Recognition of a Spongiibacter metal-binding protein by a minibinder

The target was a metal-binding protein from Spongiibacter, or possibly one domain of it, and the binder was a helical miniprotein of 83 residues.

Target sequence: MTRLPRFLVALLCLWAANTSLAETTSMTVYKSPTCGCCTAWAEHINRAGVATELHNRQDMHTIKTQLGIPNELQSCHTGTIDGYVFEGHVPAATIERFLAAPPEGAYGLSVPGMPIGSPGMEMGERLDPYAVILLSKDGQHRVYERITELQP

Starting binder: QTVSERELERFIRKLFRALKKSEDKAYKVVNKFAKKVRPKFAMYLISNLDHYGDKAAGTGDYEKYAKQYFKTAKRILEYFNEQ

This is the structural model for those sequences.
């Protein structure tokens, strides 16, 4: 009862090749119920092909403390995927590059605060340049990438 | 629907006094003010309150985070006043 017809196996192989990343993982996003820019960020992540699950929480401080996010590096929302933390308005392209080759000892990335022009904080063509910070288990958090252009 | 910097500062002082009492009181204050401004500005004000309000409540340092909220809100106000 475990053998598939030959044509069904071929169809599964075709679909698996086209959809393997999108079907297996989604980003969990913790946010307060009233955070509109958090939802706008999740839409940016969705447009890049990553599914999101939004969880409205009243205990954001507790969540960030449990995930080891330093006060100075905190933002309005906290995303998790593949055991990594993505704090705040991190660009989807930056997340994809990080997940493809995580630096040794890293547990995630942070964009502190809500920089104008970051994903979910768009204000026309305005951009305040910002840094994406590497969250490191040894506590030596450092710049991972500097963002000087609006991110699609 | 232009809001002056002085009006914004008075709103933020009232807001953080209300936040010391409860989140419900703070959201009533911000929602009343939000009706006077463009919807996208209101969205940014509420989102920034969620962030700085959580930090204020978590640390007890309400004056510090009211000042940081004002600094951020002022930059957003400048954008909307230019439209």
């Amino acid at each position: 009862m475990t053998r598939l017809p030959r044509f069904l196996v071929a169809l599964l192989c075709l679909w698996a090749a086209n959809t393997s990343l999108a079907e297996t993982t989604s980003m969990t996003v913790y946010k307060s119920p009233t955070c509109g820019c958090c939802t706008a960020w999740a839409e940016h992540i969705n447009r890049a092909g990553v599914a999101t699950e939004l969880h409205n929480r009243q205990d954001m401080h507790t969540i960030k403390t449990q995930l080891g996010i330093p006060n100075e590096l905190q933002s309005c929302h906290t995303g998790t995927i593949d055991g990594y933390v993505f704090e705040g308005h991190v660009p989807a392209a930056t997340i994809e590059r990080f997940l493809a080759a995580p630096p040794e000892g890293a547990y995630g990335l942070s964009v502190p605060g809500m920089p104008i022009g970051s994903p979910g904080m768009e204000m026309g063509e305005r951009l305040d340049p910002y840094a994406v910070i590497l969250l490191s288990k040894d506590g030596q958090h450092r710049v991972y990438e500097r963002i000087t252009e609006l991110q699609p | 629907q232009t809001v002056s910097e002085r009006e914004l500062e008075r709103f933020i002082r009232k807001l953080f006094r209300a936040l010391k009492k409860s989140e419900d009181k703070a959201y009533k204050v911000v929602n009343k003010f939000a009706k006077k401004v463009r919807p996208k500005f209101a969205m940014y004000l509420i989102s920034n309150l969620d962030h700085y309000g959580d930090k204020a409540a978590g640390t007890g340092d309400y004056e510090k985070y009211a000042k940081q909220y004002f600094k951020t809100a002022k930059r957003i106000l400048e954008y909307f006043n230019e439209q």

The site consisted mostly of loops. It included a cysteine-bearing stretch from S32 to C37, a helical patch at M60, H61 and K64, a loop from N71 to C76, and a methionine-rich segment from G113 to D128. The binder faced it with helices 3 and 4.

Structures and binding effects alike were assessed by computer, and none was measured. Each candidate was made from, and compared with, the best design so far, called the template.

1. T59N and Y79L were introduced together into the starting binder. T59, on helix 3, had no steady target contact, whereas Y79, on helix 4, lay against target M123 and R126 and hydrogen-bonded to the G124 backbone. Predicted affinity fell. No reliable binding pose emerged. Loss of the tyrosine's contacts was the likelier cause, although the two effects were not separated.

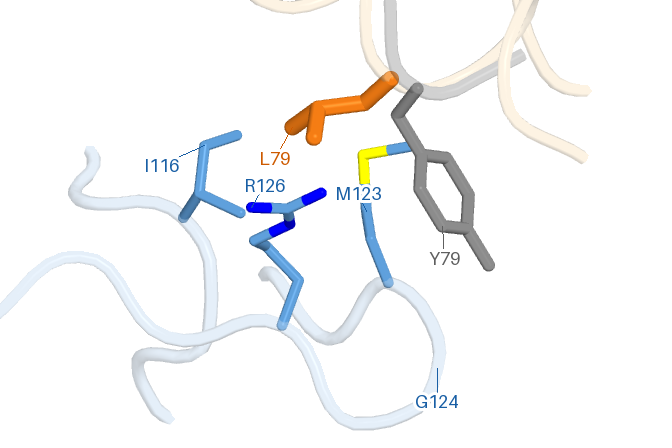
Y79L is shown near target I116, M123, G124 and R126, with the old side chain gray, the new one orange and target residues blue. Only one of the repeated predictions is pictured each time, with dashes for its possible hydrogen bonds; the text goes by what most predictions agree on, which may be fewer bonds.

2. Y79Q alone replaced the tyrosine that met target M123, G124 and R126. Predicted affinity was lower, and the binder could not be placed with confidence. Glutamine can form hydrogen bonds, but probably could not supply the ring's broad packing surface.

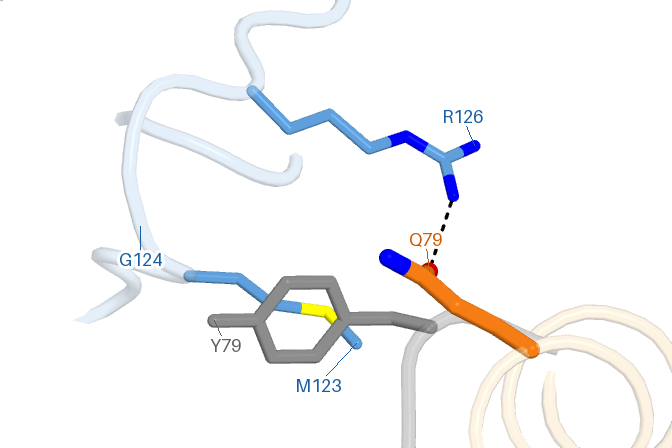
Y79Q is shown with target M123, G124 and R126.

3. H51N changed a helix 3 histidine that nestled against target Q74, S75, C76 and M114 and hydrogen-bonded to the S75 backbone. The mutation lowered predicted affinity. The pose was uncertain, but asparagine may have been too short to provide both the bond and the packing.

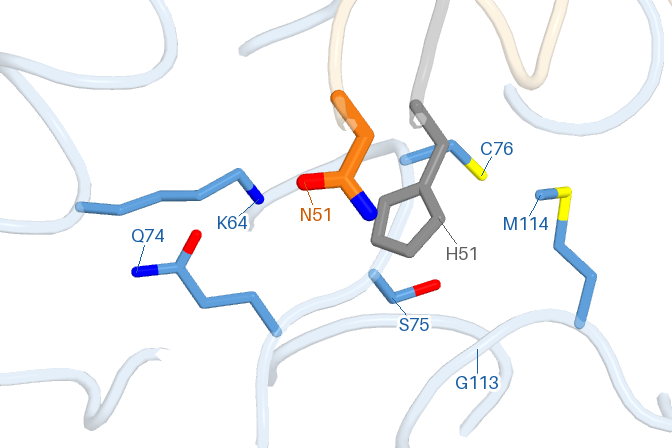
H51N appears among target Q74, S75, C76 and M114.

4. Y44R and Y79R exchanged two binder tyrosines for arginine. Y44, on helix 3, rested on target M121 and M123 and bonded to the E122 backbone, while Y79 met M123, G124 and R126. Predicted affinity fell, and no dependable pose was found. Flexible, charged side chains plausibly suited the methionine surface less well than rings did.

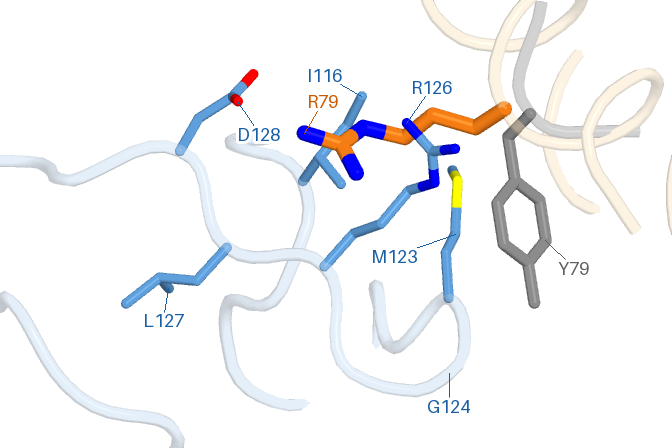
Y79R is drawn with target M123, G124, R126 and D128.

5. H51D put an acid in place of the histidine bonded to target S75. Predicted affinity was lower, so the starting design remained the template. The new contacts were unresolved. Aspartate is shorter than histidine, and its charge would probably be costly to bury.

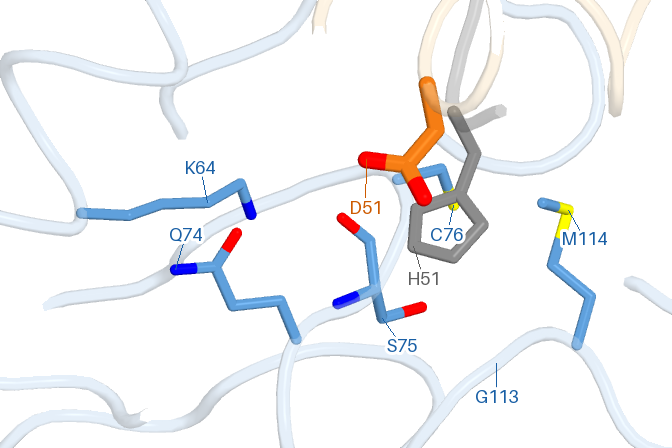
H51D is shown beside target Q74, S75, C76 and M114.

6. K55L and T59S both altered helix 3. K55 had hydrogen-bonded to the backbone of target N71, and T59 had no regular partner. Predicted affinity rose, and this candidate became the template. L55 lay against target N71 and Q74, and S59 grazed N71. Elsewhere, binder I46 lost contact with target T34, and binder S47 lost its bond to the C37 backbone. Leucine's packing may have outweighed the losses, but neither mutation was tested alone.

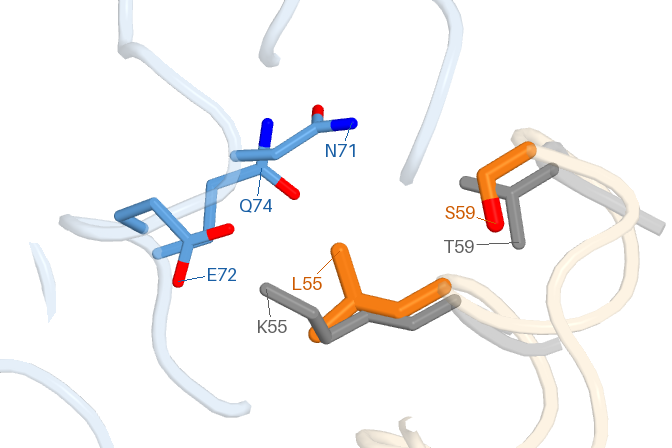
K55L and T59S appear with target N71, E72 and Q74.

7. H51W was combined with R75F. H51 sat against target Q74 to C76 and M114, while R75, on helix 4, formed a salt bridge with target D128 close to the like charge of R126. Predicted affinity fell sharply, leaving no trustworthy pose. Tryptophan may have crowded the histidine's niche, and phenylalanine could not keep the salt bridge.

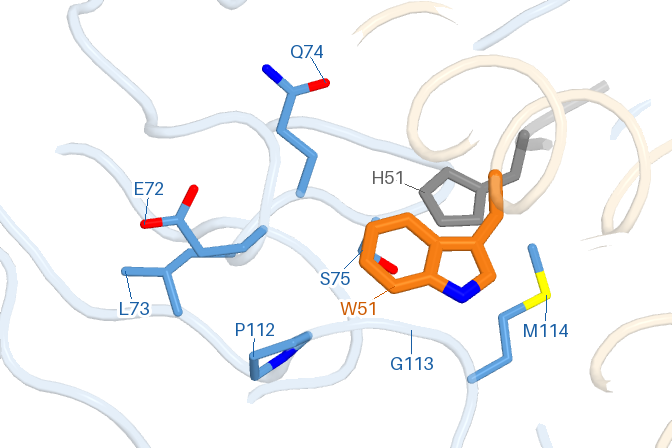
H51W is shown among target Q74, S75, G113 and M114.

8. H51N was made again, now in the template carrying L55 and S59, where the histidine still bonded to target S75. Predicted affinity was far lower. The binder's placement was again doubtful, suggesting that the nearby leucine could not make up for the histidine's fit.

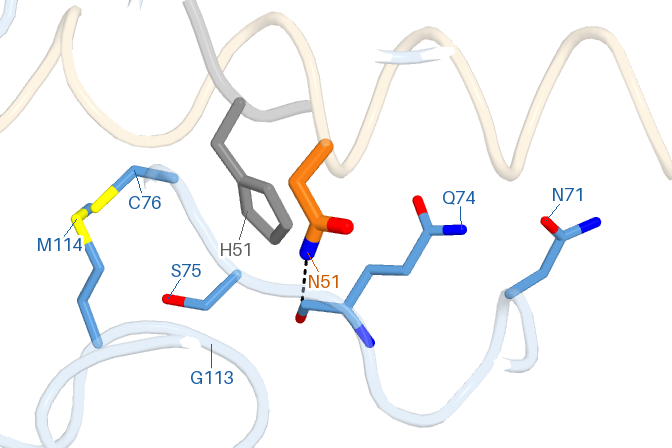
H51N is drawn with target N71, Q74, S75, C76 and M114.

9. H51T substituted a small, branched residue for the ring lying against target Q74 to C76 and M114. A large fall in predicted affinity followed, with no well-defined pose. Threonine probably lacked the reach to bond to S75, and it is also a rather poor helix former.

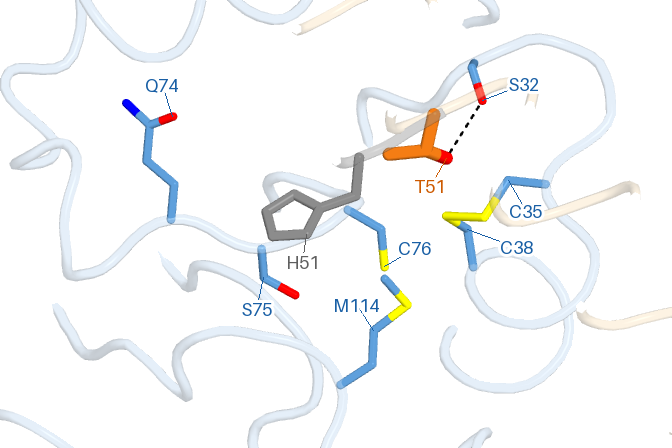
H51T appears near target C35, Q74, S75, C76 and M114.

10. G58K added a long, charged side chain to helix 3, where glycine had only brushed target H61. Predicted affinity was much lower. No contacts could be assigned reliably, but there may have been too little room for lysine at this point of approach.

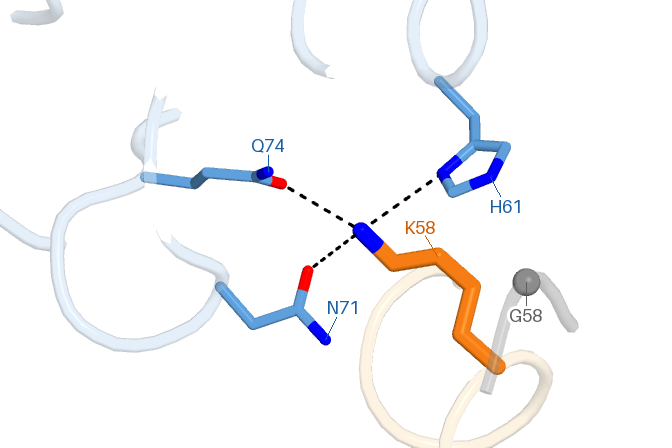
G58K is shown with target H61, N71 and Q74.

11. E78P replaced a helix 4 glutamate that formed a salt bridge with target R126. Predicted affinity fell steeply, and the arrangement of the complex became uncertain. Proline removed the charge and, lacking a backbone NH, may also have distorted the helix beside binder Y79.

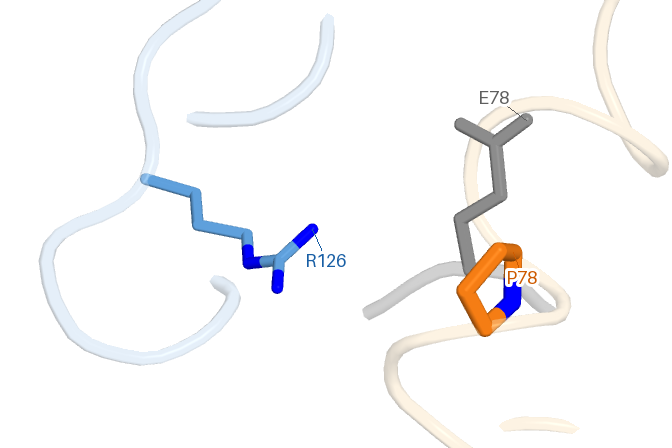
E78P is shown beside target R126.

12. Y44F removed the hydroxyl from the tyrosine that covered target M121 and M123 and bonded to the E122 backbone. Predicted affinity was higher, and the mutation was carried forward. F44 kept both methionine contacts without the hydrogen bond. The ring thus appeared to be the useful part, and the hydroxyl may not have repaid the cost of leaving water.

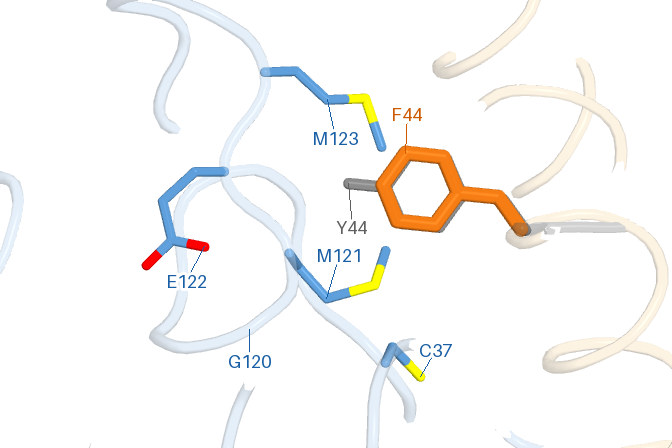
Y44F appears with target C37, M121, E122 and M123.

13. D50H and H51I changed neighbors on helix 3. D50 had hydrogen-bonded to target S32 and T34, and H51 to the S75 backbone. This candidate had far lower predicted affinity and no credible pose. Isoleucine's side chain cannot form hydrogen bonds, and histidine may have matched the two target hydroxyls poorly, although the share due to D50H remained unknown.

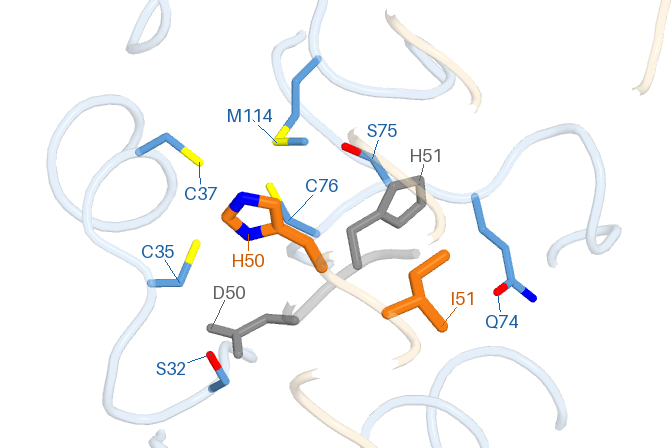
D50H and H51I are drawn with target S32, C35, S75, C76 and M114.

14. Y65R replaced a helix 4 tyrosine that made only glancing contact with target N71. Predicted affinity fell by a wide margin. R65 found no steady partner on the target, while binder I46 regained contact with target T34. These contacts did not explain the result; the tyrosine may have supported the binder's own fold.

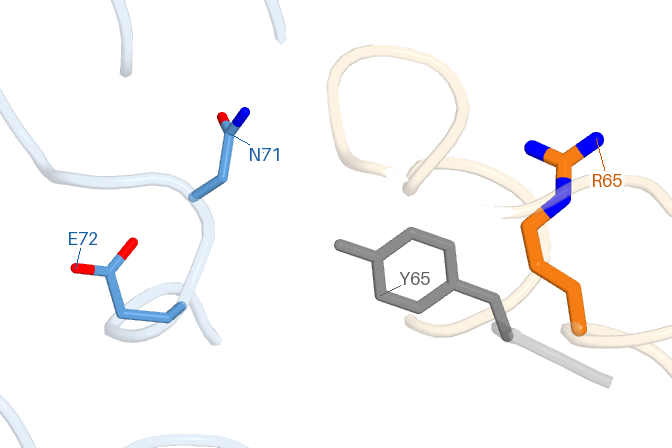
Y65R is shown near target N71 and E72.

15. K40E and Y52W were paired on helix 3. K40 had bonded to the backbone of target E122, and Y52 had lightly touched G113 and M114. Predicted affinity was much lower, and the binding geometry was unresolved. Repulsion between binder E40 and target E122, or the bulk of tryptophan, could have been responsible.

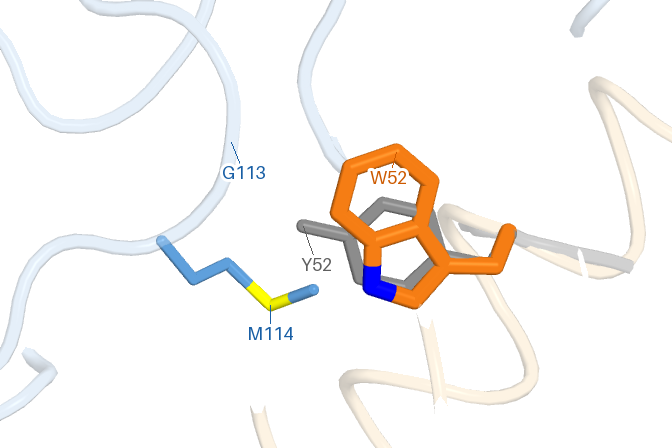
Y52W appears beside target G113 and M114.

16. D54L, on helix 3, accompanied R75K, on helix 4. D54 had scarcely reached target M60 and H61, while R75 leaned on I116 and paired with D128 near R126. Predicted affinity rose, and both mutations entered the template. L54 settled against target M60, H61 and K64, and K75 kept the I116 contact and salt bridge without the close approach to R126. Binder H51 gained contact with target G113, while the K40 bond to E122 and a contact between binder I76 and target I116 disappeared. Better nonpolar packing, reduced repulsion or both may have accounted for the gain.

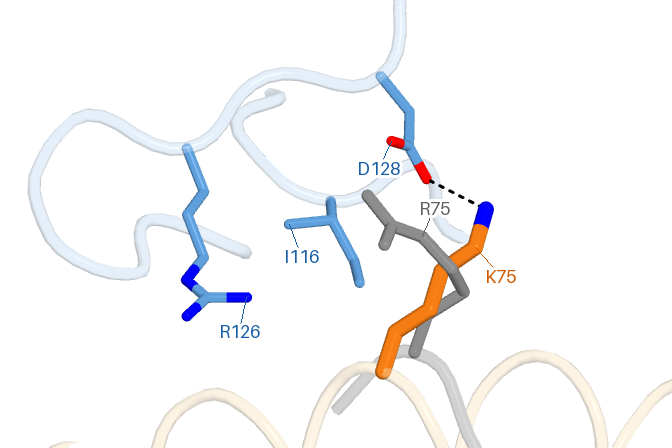
R75K is shown with target I116, R126 and D128.

17. T72Q lengthened a helix 4 residue that had no consistent target contact. Predicted affinity was higher, and the mutation was kept. Q72 hydrogen-bonded to the backbone of target M114, apparently spanning a gap that threonine could not.

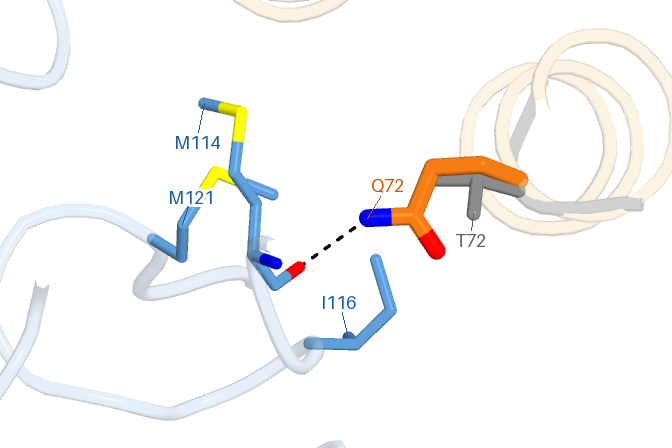
T72Q is drawn with target M114, I116 and M121.

Candidate 17 ranked best overall, with far higher predicted affinity than the starting design and a confidently modelled interface. It carried Y44F, D54L, K55L, T59S, T72Q and R75K.

Final binder: QTVSERELERFIRKLFRALKKSEDKAYKVVNKFAKKVRPKFAMFLISNLDHYGLLAAGSGDYEKYAKQYFKQAKKILEYFNEQ

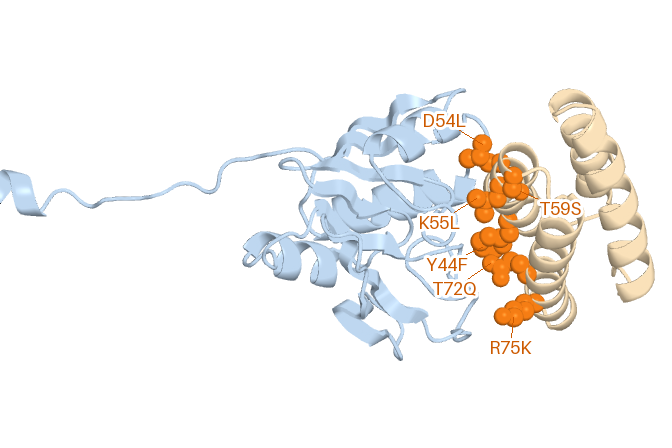
The whole final complex is shown with the target pale blue, the binder pale orange and side chains that differ from the start as orange spheres.

Against this target, the predictions favored hydrogen bonds to the target backbone, flanked by nonpolar packing. On binder helix 3, histidine at 51, bonded to target S75, was preferred to every replacement tried. Binder S47 and D50 supplied short polar side chains to the target stretch from S32 to C37, with M43 and I46 packing alongside, although none of these four was varied alone. Aromatic rings suited the surface around target M123: phenylalanine at binder position 44, and tyrosine at 79, which also bonded to G124. Leucines at 54 and 55, facing target M60 and Q74, and lysine at 75, opposite D128, were each favored as part of a double mutation. Glutamine at 72 had the length to reach the M114 backbone.

The predictions disfavored shorter residues at binder position 51, loss of the ring at 65 or 79, lysine in place of G58, and proline at 78 in helix 4. Positions 58 and 65 also showed that a residue with little target contact was not necessarily free to change.